# A two-helix binding face for a DUF4878 domain

A methionine projects from one of the helices of this target, a DUF4878 domain-containing protein from Bacteroidales, offering a flexible, nonpolar side chain for a partner to close around. The partner here is a minibinder of 92 residues. Every structure and binding outcome described below comes from computational prediction, with no experimental measurement.

Target sequence: MTSCSGKERAITQSTIAFLDAYFKTDYALAGTFCTQPMATELKEMLKSVESLDPVVKQMLIAQSKEIKTEILSVEKFKGSDSARVDYRVIMPKGSTPLEKSLSLVKENKEWRIAGLGK

Starting binder: MLSEFERAFARGDPEAVVEALREAIRNFPSSPDERRELLEFFDEYKNHFARAFAFLAQMFQDLSPDQLGWFAEFFFETALRHIRRRRRDRGD

The two are predicted to dock like this:
């Protein structure tokens, strides 16, 4: 069965856009790819970052720009509007990459990030 | 040391995280003057650094010791660059 590439492409595109925004601490943009409950969580993360002294916030933001992600696998669950993506978080200087997952649901014909997993 | 830093980071204990950072500064390969200024800078912004590390724990959920080291090293280098800019702006 090799027929999943188009659906997997949409899931992958949504995930890449989300992860790029999320790990750059652009939670307003990241929230636009999410379900409403997830977007609400990201608003709280944005408040947390915005509460920092500008000097410390700038250091955090500058460091976050060095983070990269790679999609490892996409699993769409047949008979449902849900999916899981496994991805890797890569930091410079030879750090061991962190492997994580997230979940998506299809809402109004769009794949939206619904949860951050391990 | 990394074990204590990792446990403090995972607990989200802001003061423990800051104290782990202060200990790391003592071992950072820099001049004594730069270490002193870095310690003064971290002490000035102590609660904000603790909140920044708690935020990183939330964002990544788990970090390995070498990833924590990367964040610490990057913060030190960025803080030094900031301190040096402050001195130029004051005419030091």
């Amino acid at each position: 069965m090799t027929s999943c590439s188009g659906k997997e492409r949409a899931i992958t595109q949504s995930t890449i856009a989300f992860l790029d925004a999320y790990f750059k601490t652009d939670y307003a943009l990241a929230g636009t790819f999410c379900t409403q409950p997830m977007a609400t969580e990201l608003k709280e993360m944005l408040k947390s970052v915005e509460s920092l002294d500008p000097v410390v916030k700038q250091m955090l933001i500058a460091q976050s720009k060095e983070i990269k992600t790679e999609i490892l696998s996409v699993e769409k669950f047949k008979g449902s509007d849900s999916a899981r993506v496994d991805y890797r978080v890569i930091m410079p200087k030879g750090s061991t990459p962190l492997e994580k997952s997230l979940s998506l649901v299809k809402e109004n014909k769009e794949w939206r990030i619904a949860g951050l997993g391990k | 040391m990394l074990s204590e830093f990792e446990r403090a980071f995972a607990r989200g204990d802001p003061e423990a995280v800051v104290e782990a950072l202060r200990e790391a500064i003592r071992n950072f390969p820099s001049s004594p003057d730069e270490r002193r200024e870095l310690l003064e800078f971290f002490d000035e912004y102590k609660n904000h650094f603790a909140r920044a590390f708690a935020f990183l724990a939330q964002m990544f959920q788990d970090l390995s010791p070498d990833q924590l080291g990367w964040f610490a090293e990057f913060f030190f280098e960025t803080a030094l660059r900031h301190i040096r800019r402050r001195r130029r702006d004051r005419g030091d």

The methionine is target M59, and the binder meets it with F41 and F49 from helix 3 and F75 and T78 from helix 4. Helix 3 runs past target V55, V56, L52 and M45 toward Y22 and F23, while helix 4 lies over target Q63 and M91. Each step mutates the template, meaning the best design so far, and is judged against it.

## The end of helix 3

In step 1, were the binder to take on F to E at position 55, the predicted result would be essentially no change in binding. The phenylalanine lies against target Y27, M45, V49 and L60. Glutamate keeps V49 and hydrogen-bonds to target S48, while binder M59 picks up Y27. These new contacts may offset the missing ring. The template stays.

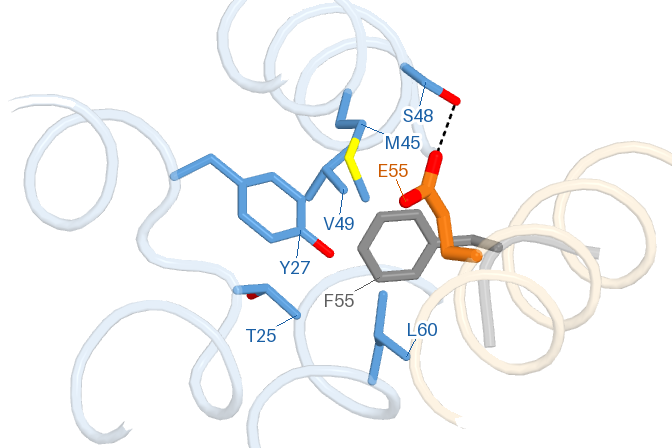
F to E at binder position 55 near target Y27, M45, S48 and V49, with the old side chain gray, the new one orange and target residues blue. These views use one predicted model apiece and draw its polar contacts as dashes; some don't hold up in repeat predictions, and the text doesn't count them.

If step 2's mutations are made, M to Q at position 59, F to L at 60 and Q to E at 61, binding is likely to be comparable. Binder Q59 stays on target Y22 and hydrogen-bonds to Y27. Binder F60 reaches target F23, I67, V89, M91 and L98, whereas leucine keeps only F23, and position 61 remains peripheral. The contacts do not explain why so much packing is lost so cheaply. The template is unchanged.

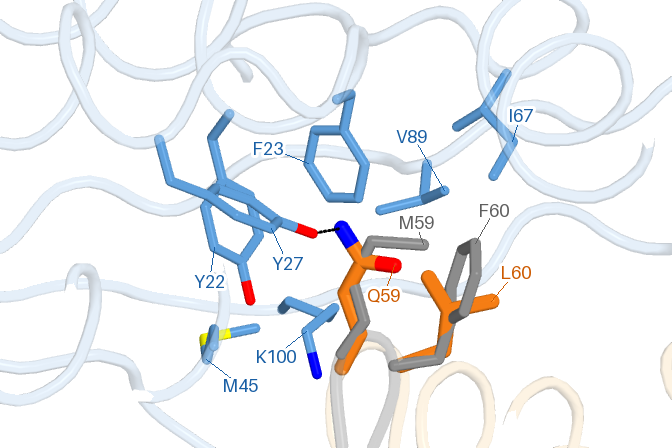
F to L at binder position 60 and M to Q at 59, with target Y22, F23, Y27, I67 and V89.

## Helix 4 and the connecting loop

Carrying step 3's A to R at position 52, F to Y at 71 and A to P at 79, the modelled complex appears far less stable than the template. No reliable binding arrangement emerges, so there are no new contacts to read. Arginine might crowd target L52 and V56, the tyrosine hydroxyl might fit poorly by Q63 and M91, and proline could disrupt helix 4. None can be singled out, and all are dropped.

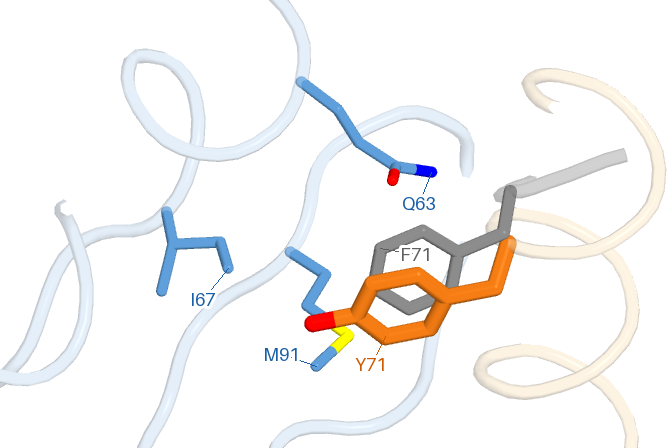
F to Y at binder position 71, with target Q63, I67 and M91.

For predicted binding, step 4's Q to D at position 67 and E to D at 73 are about neutral. Binder Q67 rests on target M91 and hydrogen-bonds to the T96 backbone; the shorter aspartate touches L98 instead. Position 73 loses its salt bridge to target K93, and binder D66 loses its own bond to T96. These polar links seem dispensable, perhaps because water competes for them. The template stands.

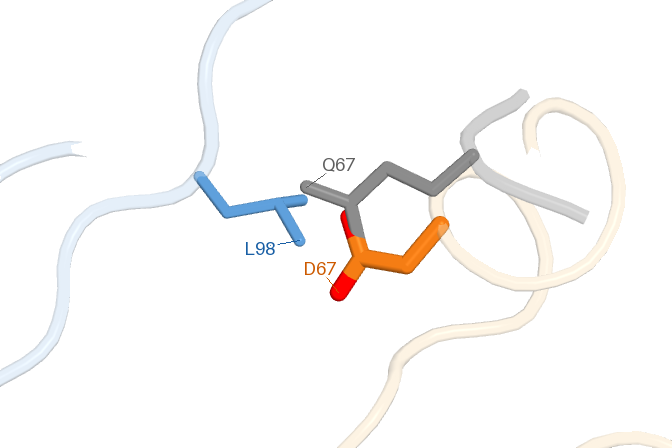
Q to D at binder position 67 beside target L98, with the old binder laid onto the new pose.

Taken alone, step 5's D to T at position 62 is predicted to bind the target more tightly than the template. Both side chains, in the loop between helices 3 and 4, only graze target L98, so the contacts give no explanation. Removing a charge or altering the loop's preferred shape could matter. This variant becomes the template.

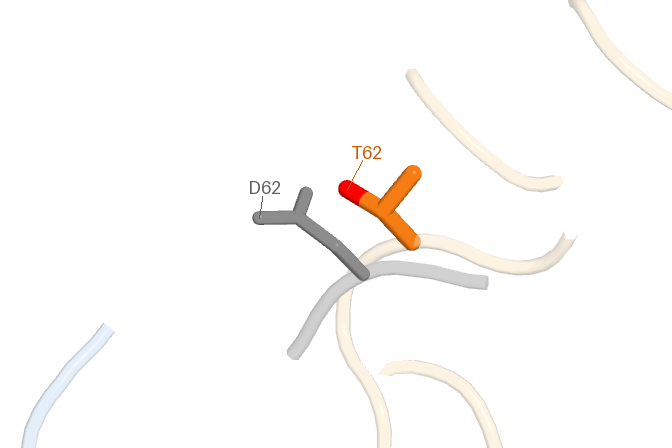
D to T at binder position 62, with no target residue near enough to be drawn.

Step 6 assesses F to A at position 71, F to I at 74 and A to S at 79, and computed binding is weaker than the template's. Binder F71 covers target Q63 and M91, but alanine hardly reaches Q63. Isoleucine at 74 keeps Q63 and gives up A62, while position 79 still only skims target M59. Losing the broad aromatic surfaces is a plausible cause, and the variant is set aside.

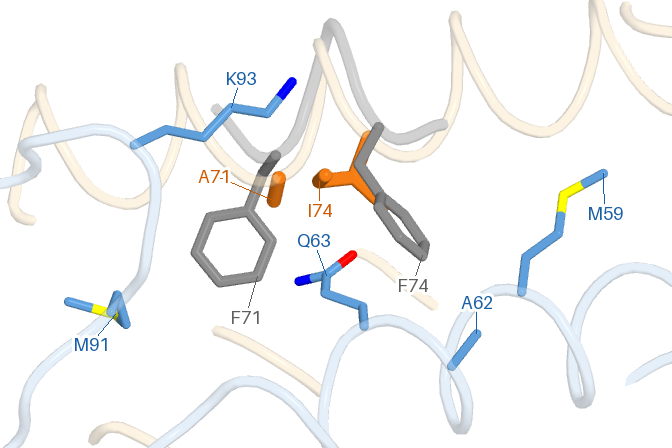
F to I at binder position 74 and F to A at 71, with target A62, Q63 and M91.

## Around target L60 and M45

Were the binder to take on step 7's L to I at position 56 and Q to L at 61, the expected result would be a loss of binding strength. Either residue at 56 contacts target L60, and either at 61 merely brushes target K100 and G117. Binder F55 loses a contact it makes with target T25 in this template. Isoleucine branches close to the backbone and may sit less comfortably in the helix. Neither mutation is kept.

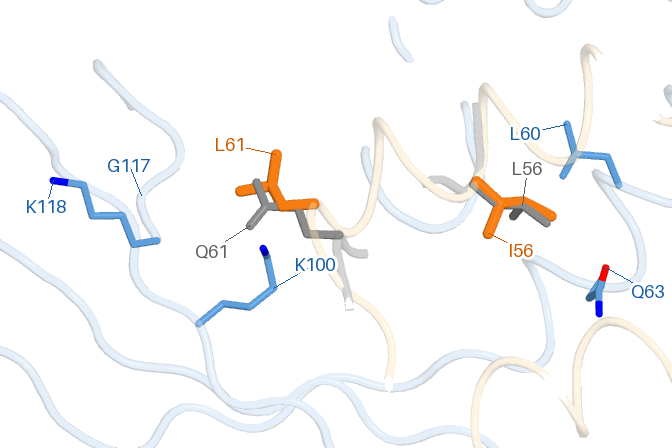
Q to L at binder position 61 and L to I at 56, with target L60, K100, G117 and K118.

If L to I at position 56 is paired with T to I at 78, as in step 8, binding is likely to be poorer. The partners are unchanged, target L60 for position 56 and target M59 for 78. Isoleucine at 56 is common to this step and the previous one, which casts suspicion on its shape, though it is never tested alone. The template is retained.

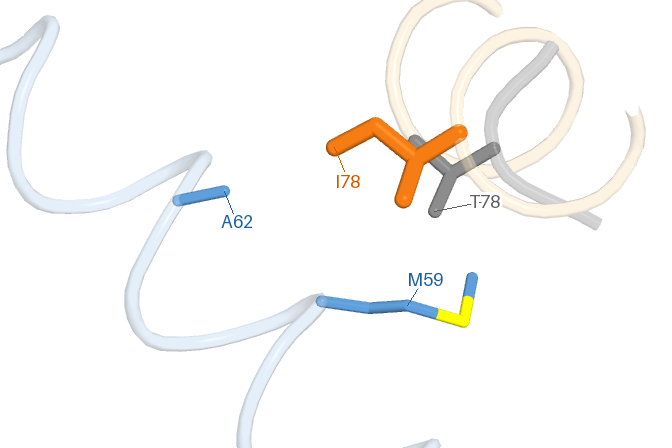
T to I at binder position 78, with target M59 and A62.

Carrying step 9's R to K at position 51 and F to L at 55, the predicted complex appears more stable than the template. Lysine keeps the hydrogen bond to target S51 and also lies against L52. Leucine holds target M45 and V49, adds S48 and releases T25, Y27 and L60, while binder M59 gains Y27. A smaller side chain may let the helix settle better, but the credit belongs to the pair. Both enter the template.

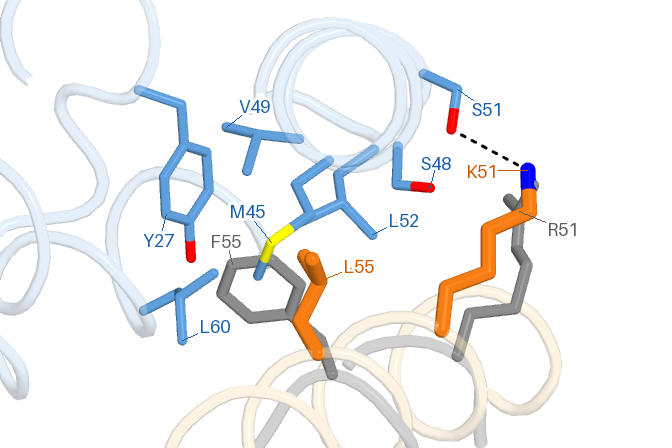
F to L at binder position 55 and R to K at 51, with target M45, S48, V49, S51 and L52.

For computed binding, step 10's M to V at position 59 and F to W at 75 are beneficial. Valine keeps target Y22 and F23 while giving up T25 and Y27. In this template binder F75 contacts only target M59, whereas tryptophan spans V56, M59 and L60. A larger ring filling that hydrophobic patch is an attractive explanation, although the valine may contribute. Both are carried forward.

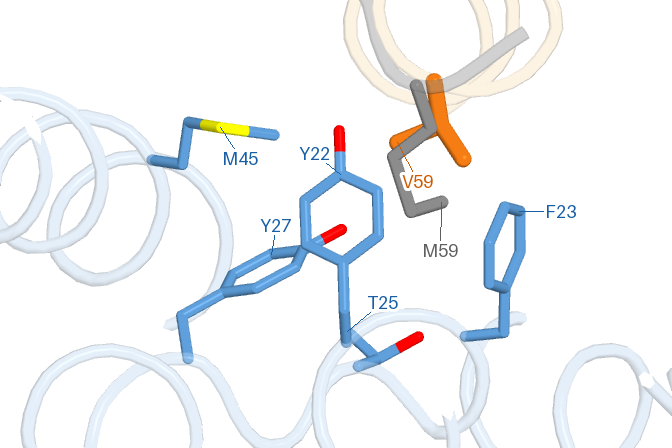
M to V at binder position 59, with target Y22, F23, T25 and Y27.

On its own, step 11's Q to R at position 58 is predicted to bind about as tightly as the template. Arginine preserves the contact with target M45 and adds a salt bridge to E41. The cost of desolvating the charges and ordering a long side chain may cancel the attraction. Glutamine stays.

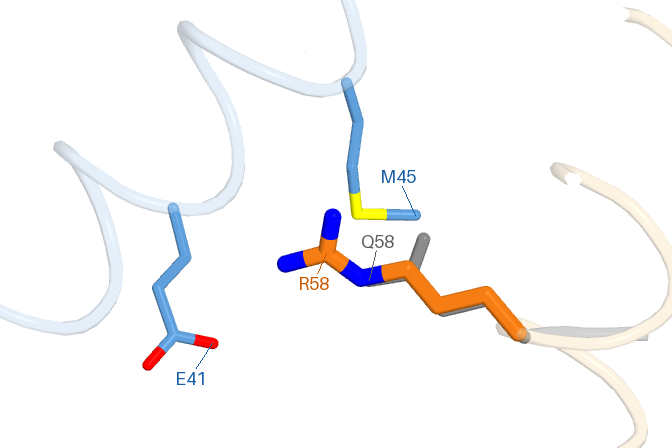
Q to R at binder position 58, with target E41 and M45.

## Along both helices

Step 12 examines H to L at position 48, L to K at 55 and F to E at 74, and predicted binding is far weaker than the template's. The variant has no dependable pose. In the template, binder H48 nestles against target L52, D53 and V56 and hydrogen-bonds to the D53 backbone, a bond leucine's side chain cannot make. The other mutations put charges where nonpolar groups meet target M45 and A62. The damage may be cumulative, and nothing is kept.

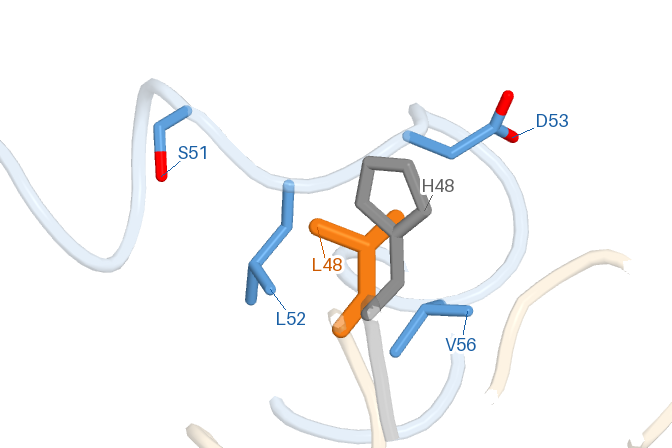
H to L at binder position 48 with target S51, L52, D53 and V56, the variant laid onto the earlier design's pose.

Were the binder to take on step 13's Q to K at position 58, F to I at 71 and F to P at 74, the modelled result would be weaker binding. Lysine forms a salt bridge with target E41, as arginine did. Isoleucine loses target M91, and proline keeps Q63 but loses A62 and E66, probably straining the helix too. Binder W70 gains M91 and a hydrogen bond to Q63, apparently too little compensation. The template holds.

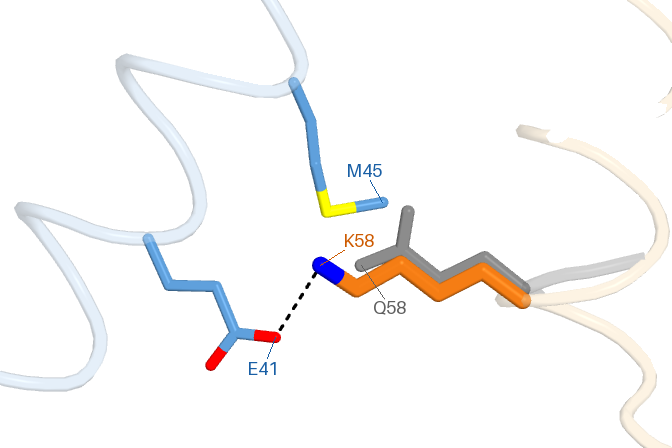
Q to K at binder position 58, with target E41 and M45.

If step 14's L to A at position 38 and G to A at 69 are made, binding is likely to be poorer. Neither position has a lasting contact with the target, before or after. Any explanation is therefore indirect, perhaps altered packing within the binder. Both are discarded.

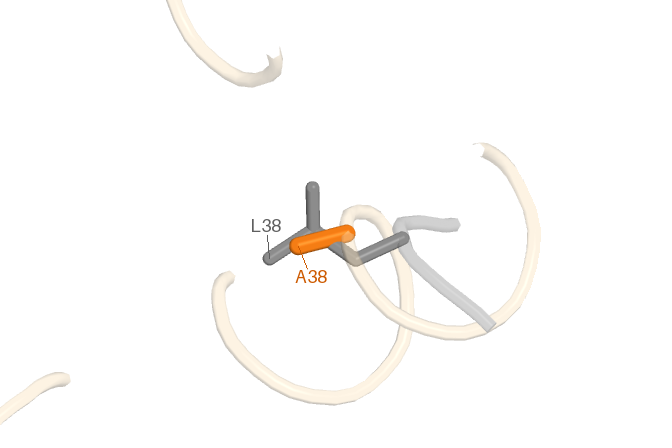
L to A at binder position 38, with no target residue close enough to be shown.

Carrying step 15's F to L at position 49, F to Y at 60 and T to E at 78, the computed complex appears more stable than the template. Leucine keeps target V56 but leaves M59. Tyrosine retains target F23, M91 and L98 while releasing I67 and V89. Glutamate still lies against target M59, presumably through its methylenes, and binder A52 now rests on target L52. The gain may reflect better seating, with no single mutation clearly responsible. All three join the template.

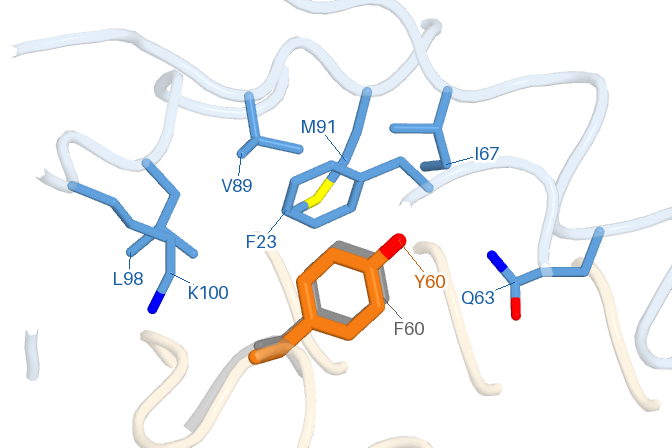
F to Y at binder position 60, with target F23, I67, V89, M91 and L98.

For predicted binding, step 16's A to R at position 52, V to I at 59 and Q to E at 67 are severely harmful. Arginine reaches target V56 and L60 and hydrogen-bonds to Q63, while binder L55 loses Y27 and M45 and binder L56 loses L60. Isoleucine keeps target Y22 and F23; glutamate keeps M91 but loses the T96 bond. Arginine may be wedging helix 3 away, which would also fit step 3, though it is never isolated. The template is unchanged.

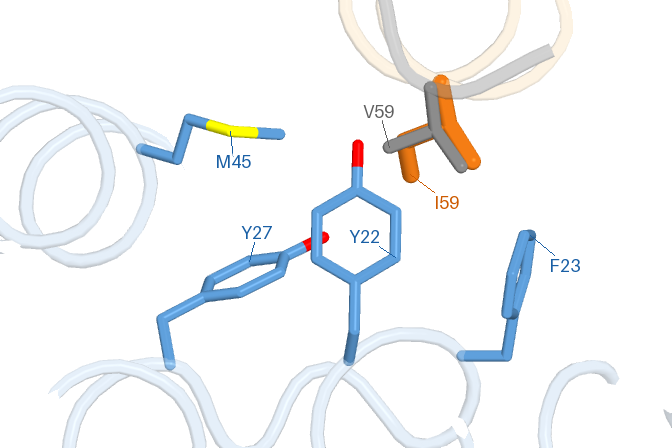
V to I at binder position 59, with target Y22, F23, Y27 and M45.

With step 17's L to Q at position 49 and K to V at 51, the variant is expected to bind about as tightly as the template. Glutamine makes only glancing contact with target V56, while valine keeps L52 and adds S48. Binder L55 trades target Y27 for S48 and V49, and binder A52 leaves L52. Gains and losses seem to balance, and the template stays.

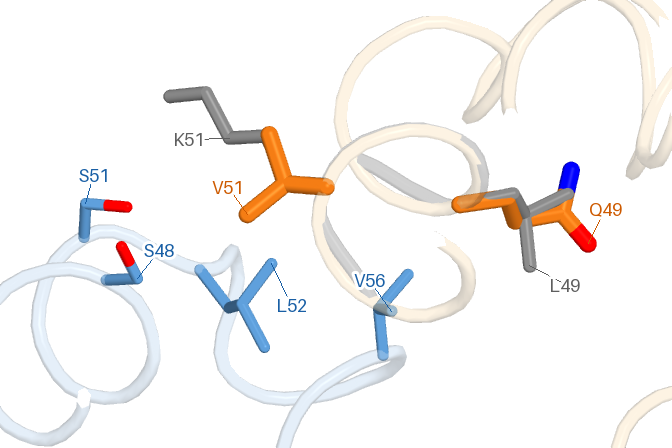
K to V at binder position 51 and L to Q at 49, with target S48, S51, L52 and V56.

## What the target wants

The best design is the one from step 15, predicted to bind far better than the start and with a confidently modelled interface. It carries L49, K51, L55, V59, Y60, T62, W75 and E78.

Final binder: MLSEFERAFARGDPEAVVEALREAIRNFPSSPDERRELLEFFDEYKNHLAKAFALLAQVYQTLSPDQLGWFAEFWFEEALRHIRRRRRDRGD

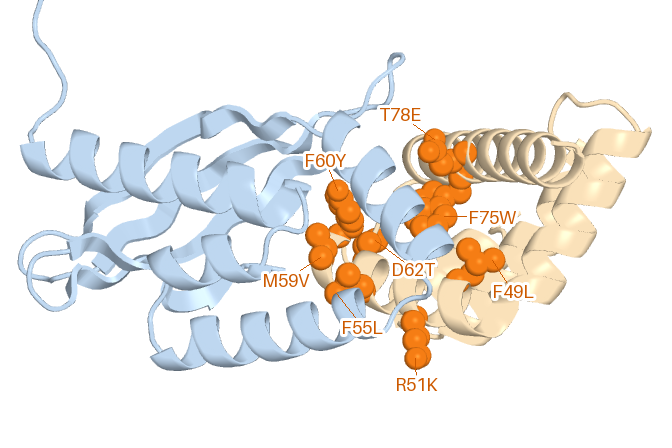
The whole final complex, with the target pale blue, the binder pale orange and side chains that differ from the start as orange spheres.

The predictions favor a largely hydrophobic, aromatic face. Binder F41, Y45 and W75 cover the patch of target V55, V56, M59 and L60, with H48 alongside bonding to the D53 backbone. Binder W70, F71 and F74 cover the region around target Q63 and M91. Moderate aliphatic side chains suit helix 3, with L55 on target Y27 and M45, L56 on L60 and V59 on Y22 and F23, followed by an aromatic at 60 against F23, M91 and L98. Threonine at loop position 62 is the only mutation shown to improve predicted binding by itself.

The models suggest keeping position 52 small and avoiding isoleucine at 56, loss of the rings at 71 and 74, and proline within helix 4, though each warning rests on combined mutations. Positions away from the target, such as 38 and 69, also call for care. Salt bridges to target E41 or K93 seem to count for little, so the predictions favor getting the nonpolar fit in place first.